Fitting a helical minibinder to a Pseudomonas DUF1652 protein

The site on this target, a DUF1652 domain-containing protein from Pseudomonas, posed a problem of mixed chemistry. Nonpolar side chains lay among small hydroxyl groups, acids and bases, so a binder had to cover the oily surface while accommodating its polar neighbors. Every structure here was computed, and the effect of each substitution was inferred from a prediction of the interface rather than measured.

Target sequence: MFLSALELRNIVESSFLPKRCQCTLSPDLKMTVKVYSDGETDQLELLKTGIDANSLNGCREIKDLINELRSDMEHQANTQTLHPDRQAL

Starting binder sequence: NEESIEEKIIDIIRAFIRFIIDIIKNGKNIDEELIDELIVLMTSEDSPEAILERLTRIAKKIKKKTNDDDNDELLSLALENLEAVKEYIKKLKS

The binder faced the target with helices 1 and 4. Every substitution was made in the binder, and each trial was compared with the parent, the best design up to that point.

Trial 1 changed S to E at position 4, D to S at 11 and A to S at 15, all in helix 1. S4 had no lasting target contact, D11 grazed target L6 and N10, and A15 rested against target E7 and I11. Predicted affinity held about level. Both serines hydrogen bonded to target N10, but binder I12 lost target S14. The new bonds may only have replaced bonds to water.

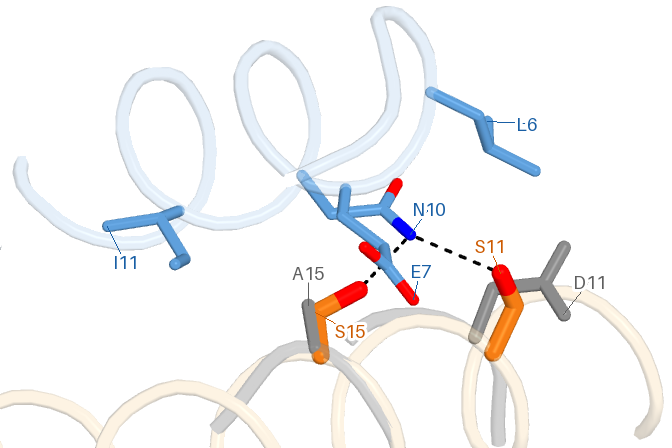
A15S and D11S near target L6, E7, N10 and I11, with old side chains in gray, new ones in orange and target residues in blue. Only one of the repeated predictions is pictured each time, with dashes for its possible hydrogen bonds; a bond that most other predictions lack is treated as absent in the text.

Trial 2 moved to helix 4, with D to E at position 70 and L to D at 74. D70 had formed a salt bridge with target R60, and L74 had covered target C59 and K63. Predicted affinity decreased. E70 bridged to K63 instead, close to the like charge of target D64, while D74 kept only C59. That repulsion, or the cost of partly burying an acid at 74, could have been responsible.

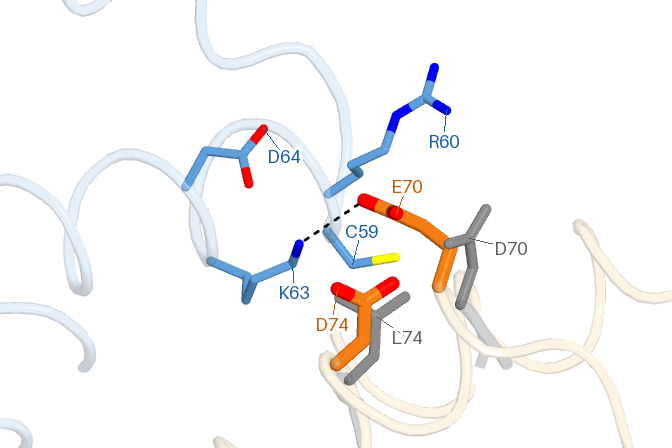
L74D and D70E beside target C59, R60, K63 and D64.

Trial 3 paired I to L at position 12 with N to Y at 81. I12 had lain against target N10 and S14, and N81, in helix 4, had hydrogen bonded to target S15. Predicted affinity decreased sharply. The complex could not be modelled with confidence, so no contacts were available to explain the result, though a tyrosine ring may have been too bulky there.

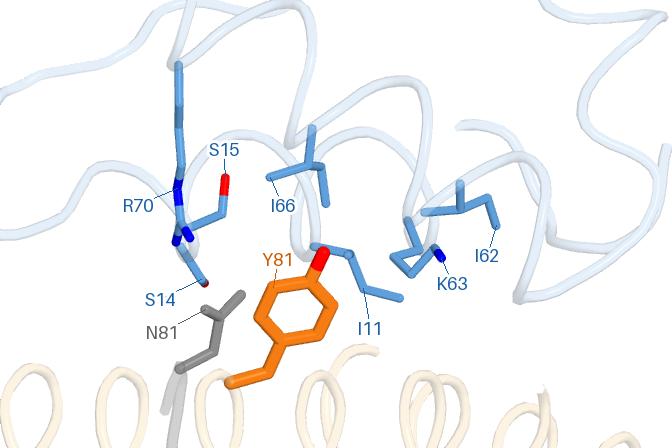
N81Y among target I11, S14, S15, I62, K63, I66 and R70.

Trial 4 substituted D to T at position 70 and L to D at 77. D70 had paired with target R60, and L77 had nestled against target K63 and I66. The result was a decrease in predicted affinity. T70 scarcely reached R60, D77 gained a salt bridge to K63 but left I66, and binder E80 lost its bridge to target R70. One new ion pair apparently could not repay these losses.

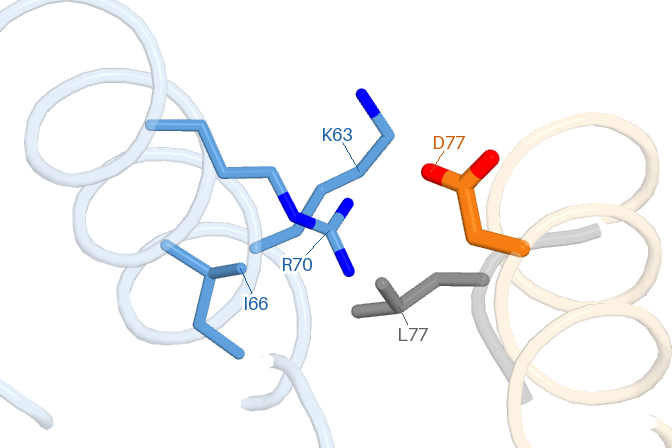
L77D with target K63, I66 and R70.

Trial 5 combined A to V at position 15, D to Q at 70 and E to D at 73. A15 had touched target E7 and I11, while the acids had bridged to target R60 and K63, respectively. A large decrease in predicted affinity followed. Both bridges disappeared, V15 traded I11 for target N10, and binder K8, F19 and D22 each lost a contact. The branched valine may have pushed helix 1 out of place, but the missing ion pairs could also have mattered.

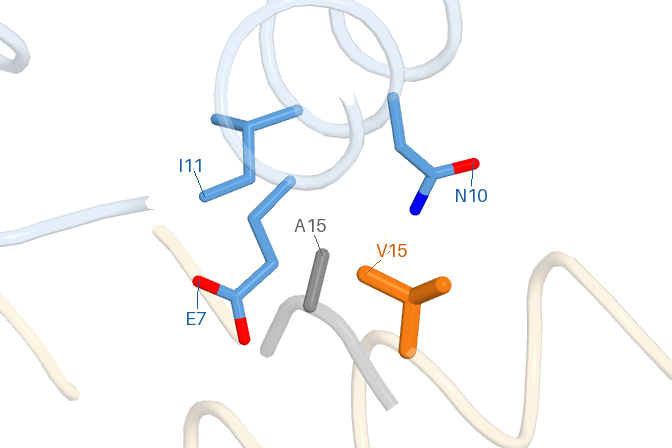
A15V next to target E7, N10 and I11.

Trial 6 made R to Y at position 18, L to I at 77 and E to P at 80. R18 had bridged to target E7 and hydrogen bonded to the backbone of target F2. L77 had contacted target K63 and I66, and E80 had paired with target R70. Predicted affinity decreased steeply. I77 kept both neighbors, but Y18 merely leaned on target L3 and E7, and P80 had no steady partner. Besides the lost polar bonds, proline may have distorted helix 4.

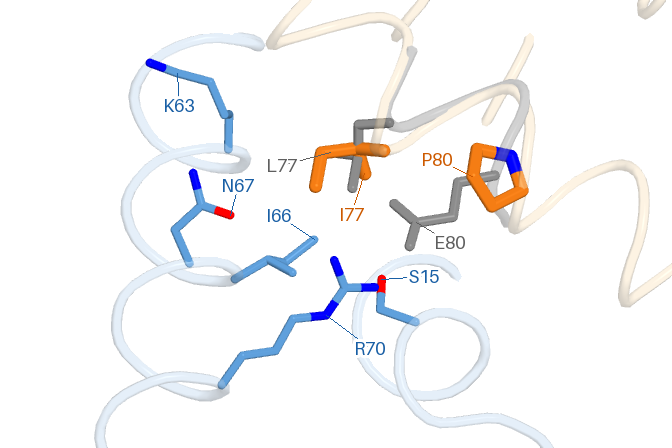
L77I and E80P near target S15, K63, I66, N67 and R70.

Trial 7 introduced F to W at position 16, D to E at 70 and L to N at 74. F16 had touched target I11, D70 target R60, and L74 target C59 and K63. Predicted affinity increased, and this design became the parent. W16 retained I11 and added a hydrogen bond to target S14, while E70 and N74 kept their predecessors' partners. Binder F19 lost target I11. Tryptophan's ring NH offered a plausible explanation, although this trial could not separate the substitutions.

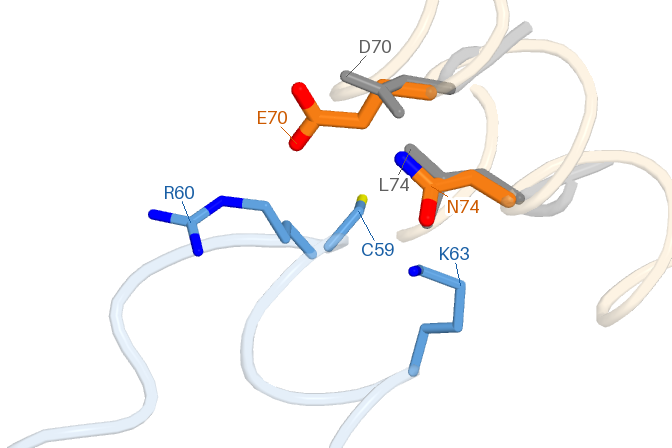
L74N and D70E against target C59, R60 and K63.

Trial 8 changed D to M at position 22, in helix 1, and L to F at 77. D22 had lain against target F2 and C59, and L77 against target K63 and I66. Predicted affinity increased, so both substitutions were carried into a new parent. M22 touched F2, F77 kept K63 and I66, and binder F19 regained target I11, though binder R18 and N81 lost hydrogen bonds. Removing an acid from nonpolar surroundings, filling more space at 77, or both may have helped.

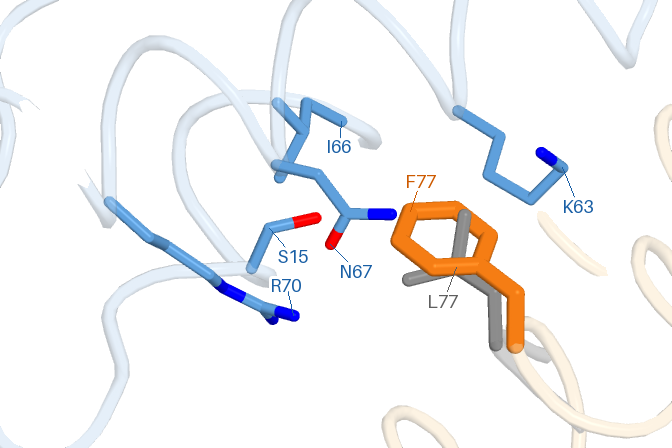
L77F with target S15, K63, I66, N67 and R70.

Trial 9 substituted R to L at position 18, F to E at 19 and A to N at 84. R18 had rested on target L3 and E7, F19 had spanned target I11, C59 and I62, and A84 had brushed target L17. There was a large decrease in predicted affinity. L18 kept only E7, E19 kept only C59, and N84 made glancing contacts. Placing a charge on the nonpolar patch at 19 was the likeliest cause.

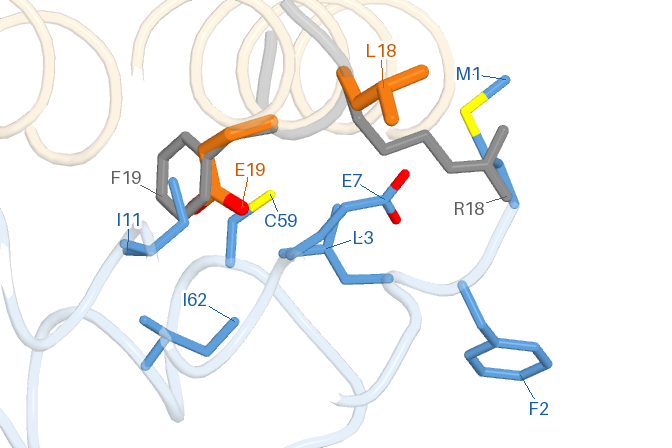
F19E and R18L near target F2, L3, E7, I11, C59 and I62.

Trial 10 made F to L at position 19, I to F at 23 and V to E at 85. F19 had covered target I11, C59 and I62, I23 had touched C59, and V85 had skimmed target S14 and L17. Predicted affinity decreased greatly. No reliable binding arrangement emerged, leaving the cause open. Leucine may have been too small for the patch, or the acid at 85 may have been disruptive.

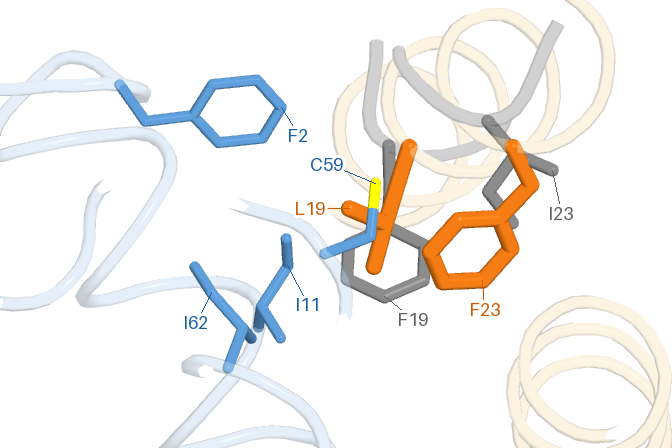
F19L and I23F with target F2, I11, C59 and I62.

Trial 11 combined D to S at position 11 with M to R at 22. D11 had lightly touched target L6 and N10, and M22 had contacted target F2. Predicted affinity was essentially unchanged, and the parent stayed. S11 hydrogen bonded to N10, while R22 lay against F2 and bonded to its backbone. Arginine's long chain probably stood in for methionine, and the extra bonds brought no evident gain.

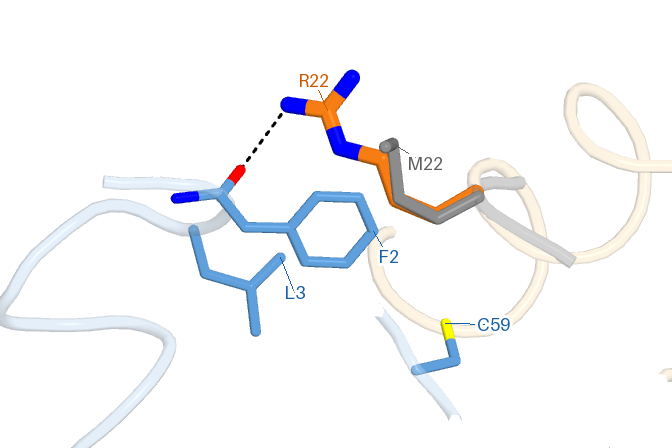
M22R beside target F2, L3 and C59.

Trial 12 changed D to M at position 11, R to A at 18 and I to F at 23. D11 had grazed target L6 and N10, R18 had touched target L3 and E7, and I23 had met target C59. Little changed in predicted affinity. M11 and A18 made only faint contact, F23 kept C59, and binder M22 shifted from target F2 to L3, G58 and C59. R18 thus seemed dispensable in this setting, and F23 looked less likely to have caused the result of trial 10.

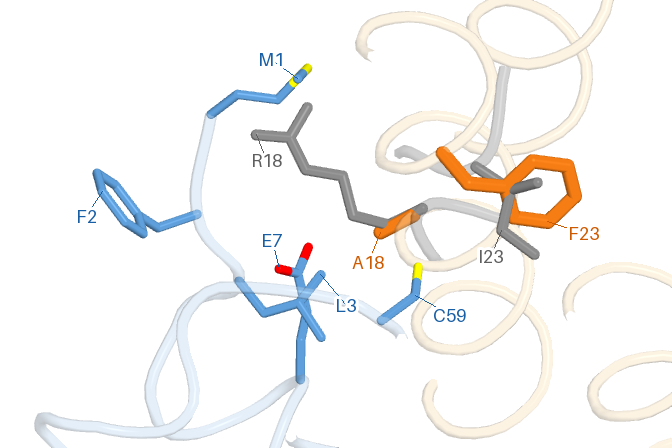
R18A and I23F near target F2, L3, E7 and C59.

Trial 13 made D to S at position 11, W to F at 16 and M to R at 22. D11 had skimmed target L6 and N10, W16 had touched target I11 and bonded to target S14, and M22 had met target F2. Predicted affinity decreased. S11 and R22 behaved as in trial 11, while F16 kept I11 but lost the S14 bond. Those two trials differed only at 16, which singled out tryptophan as beneficial, probably through that bond or its larger ring.

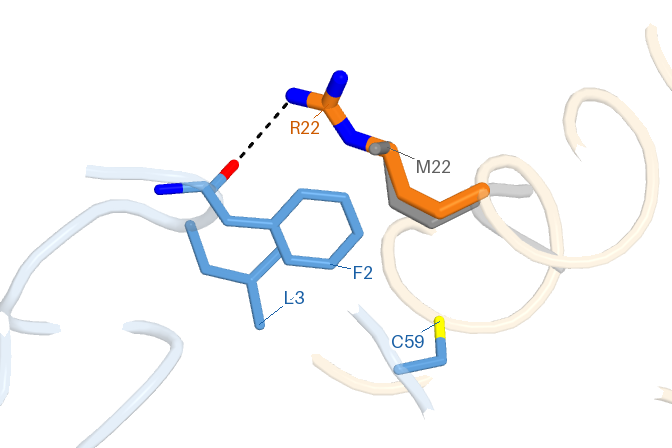
M22R with target F2, L3 and C59.

Trial 14 paired A to N at position 15 with R to Y at 18. A15 had sat against target E7 and I11, and R18 against target L3 and E7. Predicted affinity decreased markedly. Both new residues kept those neighbors, but binder K8 lost its hydrogen bond to target N10 and binder F19 lost I11. Added bulk at either position may have displaced helix 1.

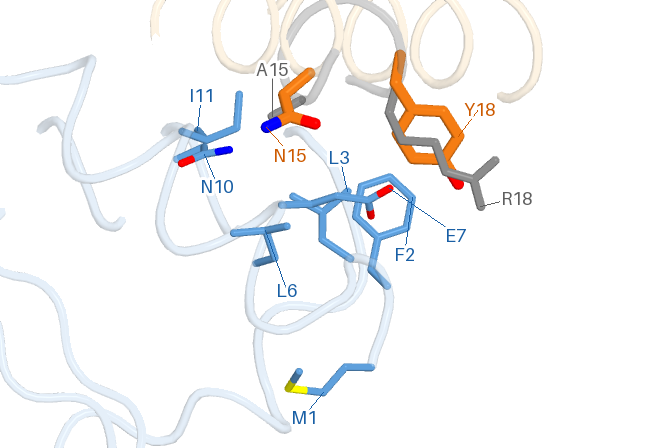
A15N and R18Y among target F2, L3, L6, E7, N10 and I11.

Trial 15 substituted A to S at position 15, M to L at 42 and N to D at 74. A15 had touched target E7 and I11, M42 in helix 2 had no steady target contact, and N74 had rested on target C59. A decrease in predicted affinity resulted. S15 bonded to target N10 as binder K8 let go of it, L42 stayed out of contact, and D74 exchanged C59 for a salt bridge to target K63. Since this serine had been tolerated in trial 1, the acid was the stronger suspect, as in trial 2.

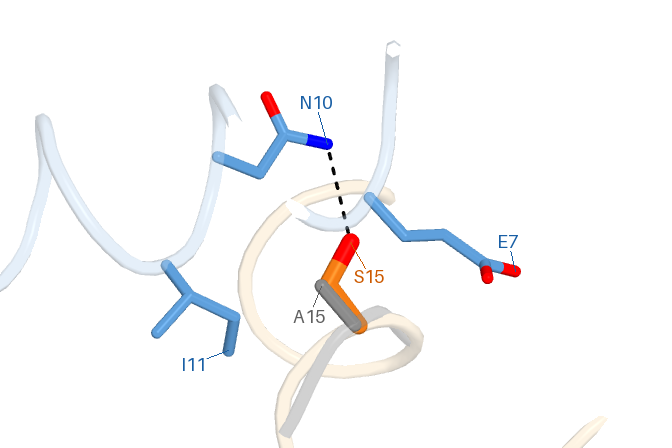
A15S next to target E7, N10 and I11.

Trial 16 changed N to L at position 74 and Y to F at 88, in helix 4. N74 had contacted target C59, and Y88 target L17. Predicted affinity stayed about the same. L74 added target K63 and F88 added target P18, while binder E73 lost its bridge to K63. Either uncharged residue appeared acceptable at 74, and the hydroxyl at 88 seemed unnecessary.

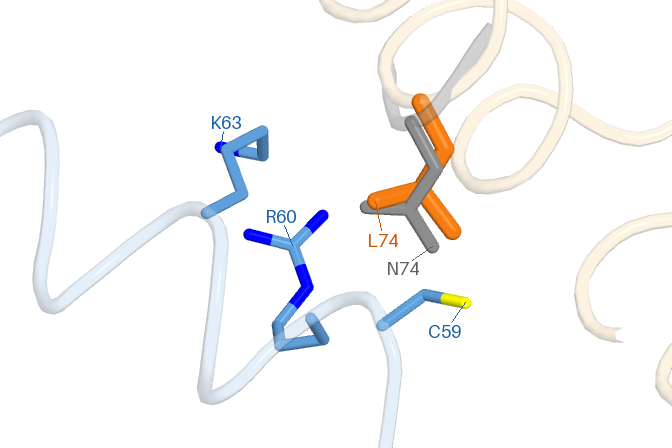
N74L beside target C59, R60 and K63.

The best design overall came from trial 8. It carried F to W at position 16, D to M at 22, D to E at 70, L to N at 74 and L to F at 77. Its interface was modelled with confidence, and its predicted affinity was higher than that of the starting binder.

Final binder sequence: NEESIEEKIIDIIRAWIRFIIMIIKNGKNIDEELIDELIVLMTSEDSPEAILERLTRIAKKIKKKTNDDENDENLSFALENLEAVKEYIKKLKS

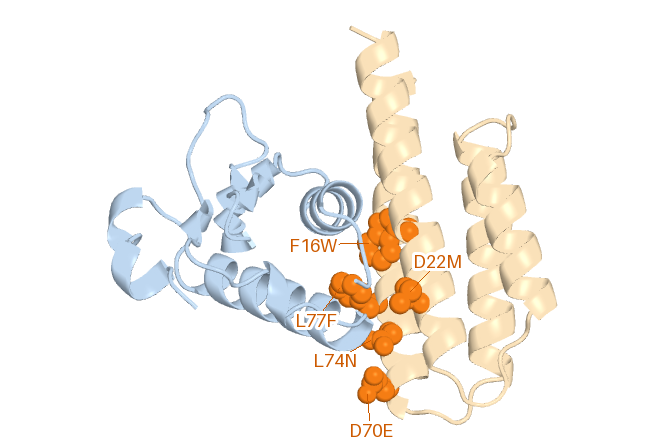
The whole final complex, with the target in pale blue, the binder in pale orange and side chains that differ from the start as orange spheres.

The predictions favored an aromatic center on the binder: W16 against target I11 and S14, F19 across target I11, C59 and I62, and F77 on target K63 and I66. Only the tryptophan was isolated by a comparison, so the other preferences were less certain. They included a small residue at 15, a long methionine or arginine at 22 beside target F2, an uncharged residue at 74, and acids at 70 and 73 facing target R60 and K63. Binder I12 and N81, near target S14 and S15, were best left alone, while 11, 23 and 88 tolerated some variation.

The predictions disfavored designs with acids at 19, 74 or 77, larger residues at 15, tyrosine at 18 or 81, or proline at 80. Extra hydrogen bonds and salt bridges did not reliably raise predicted affinity, and designs that gave up nonpolar contact for a salt bridge fared worse.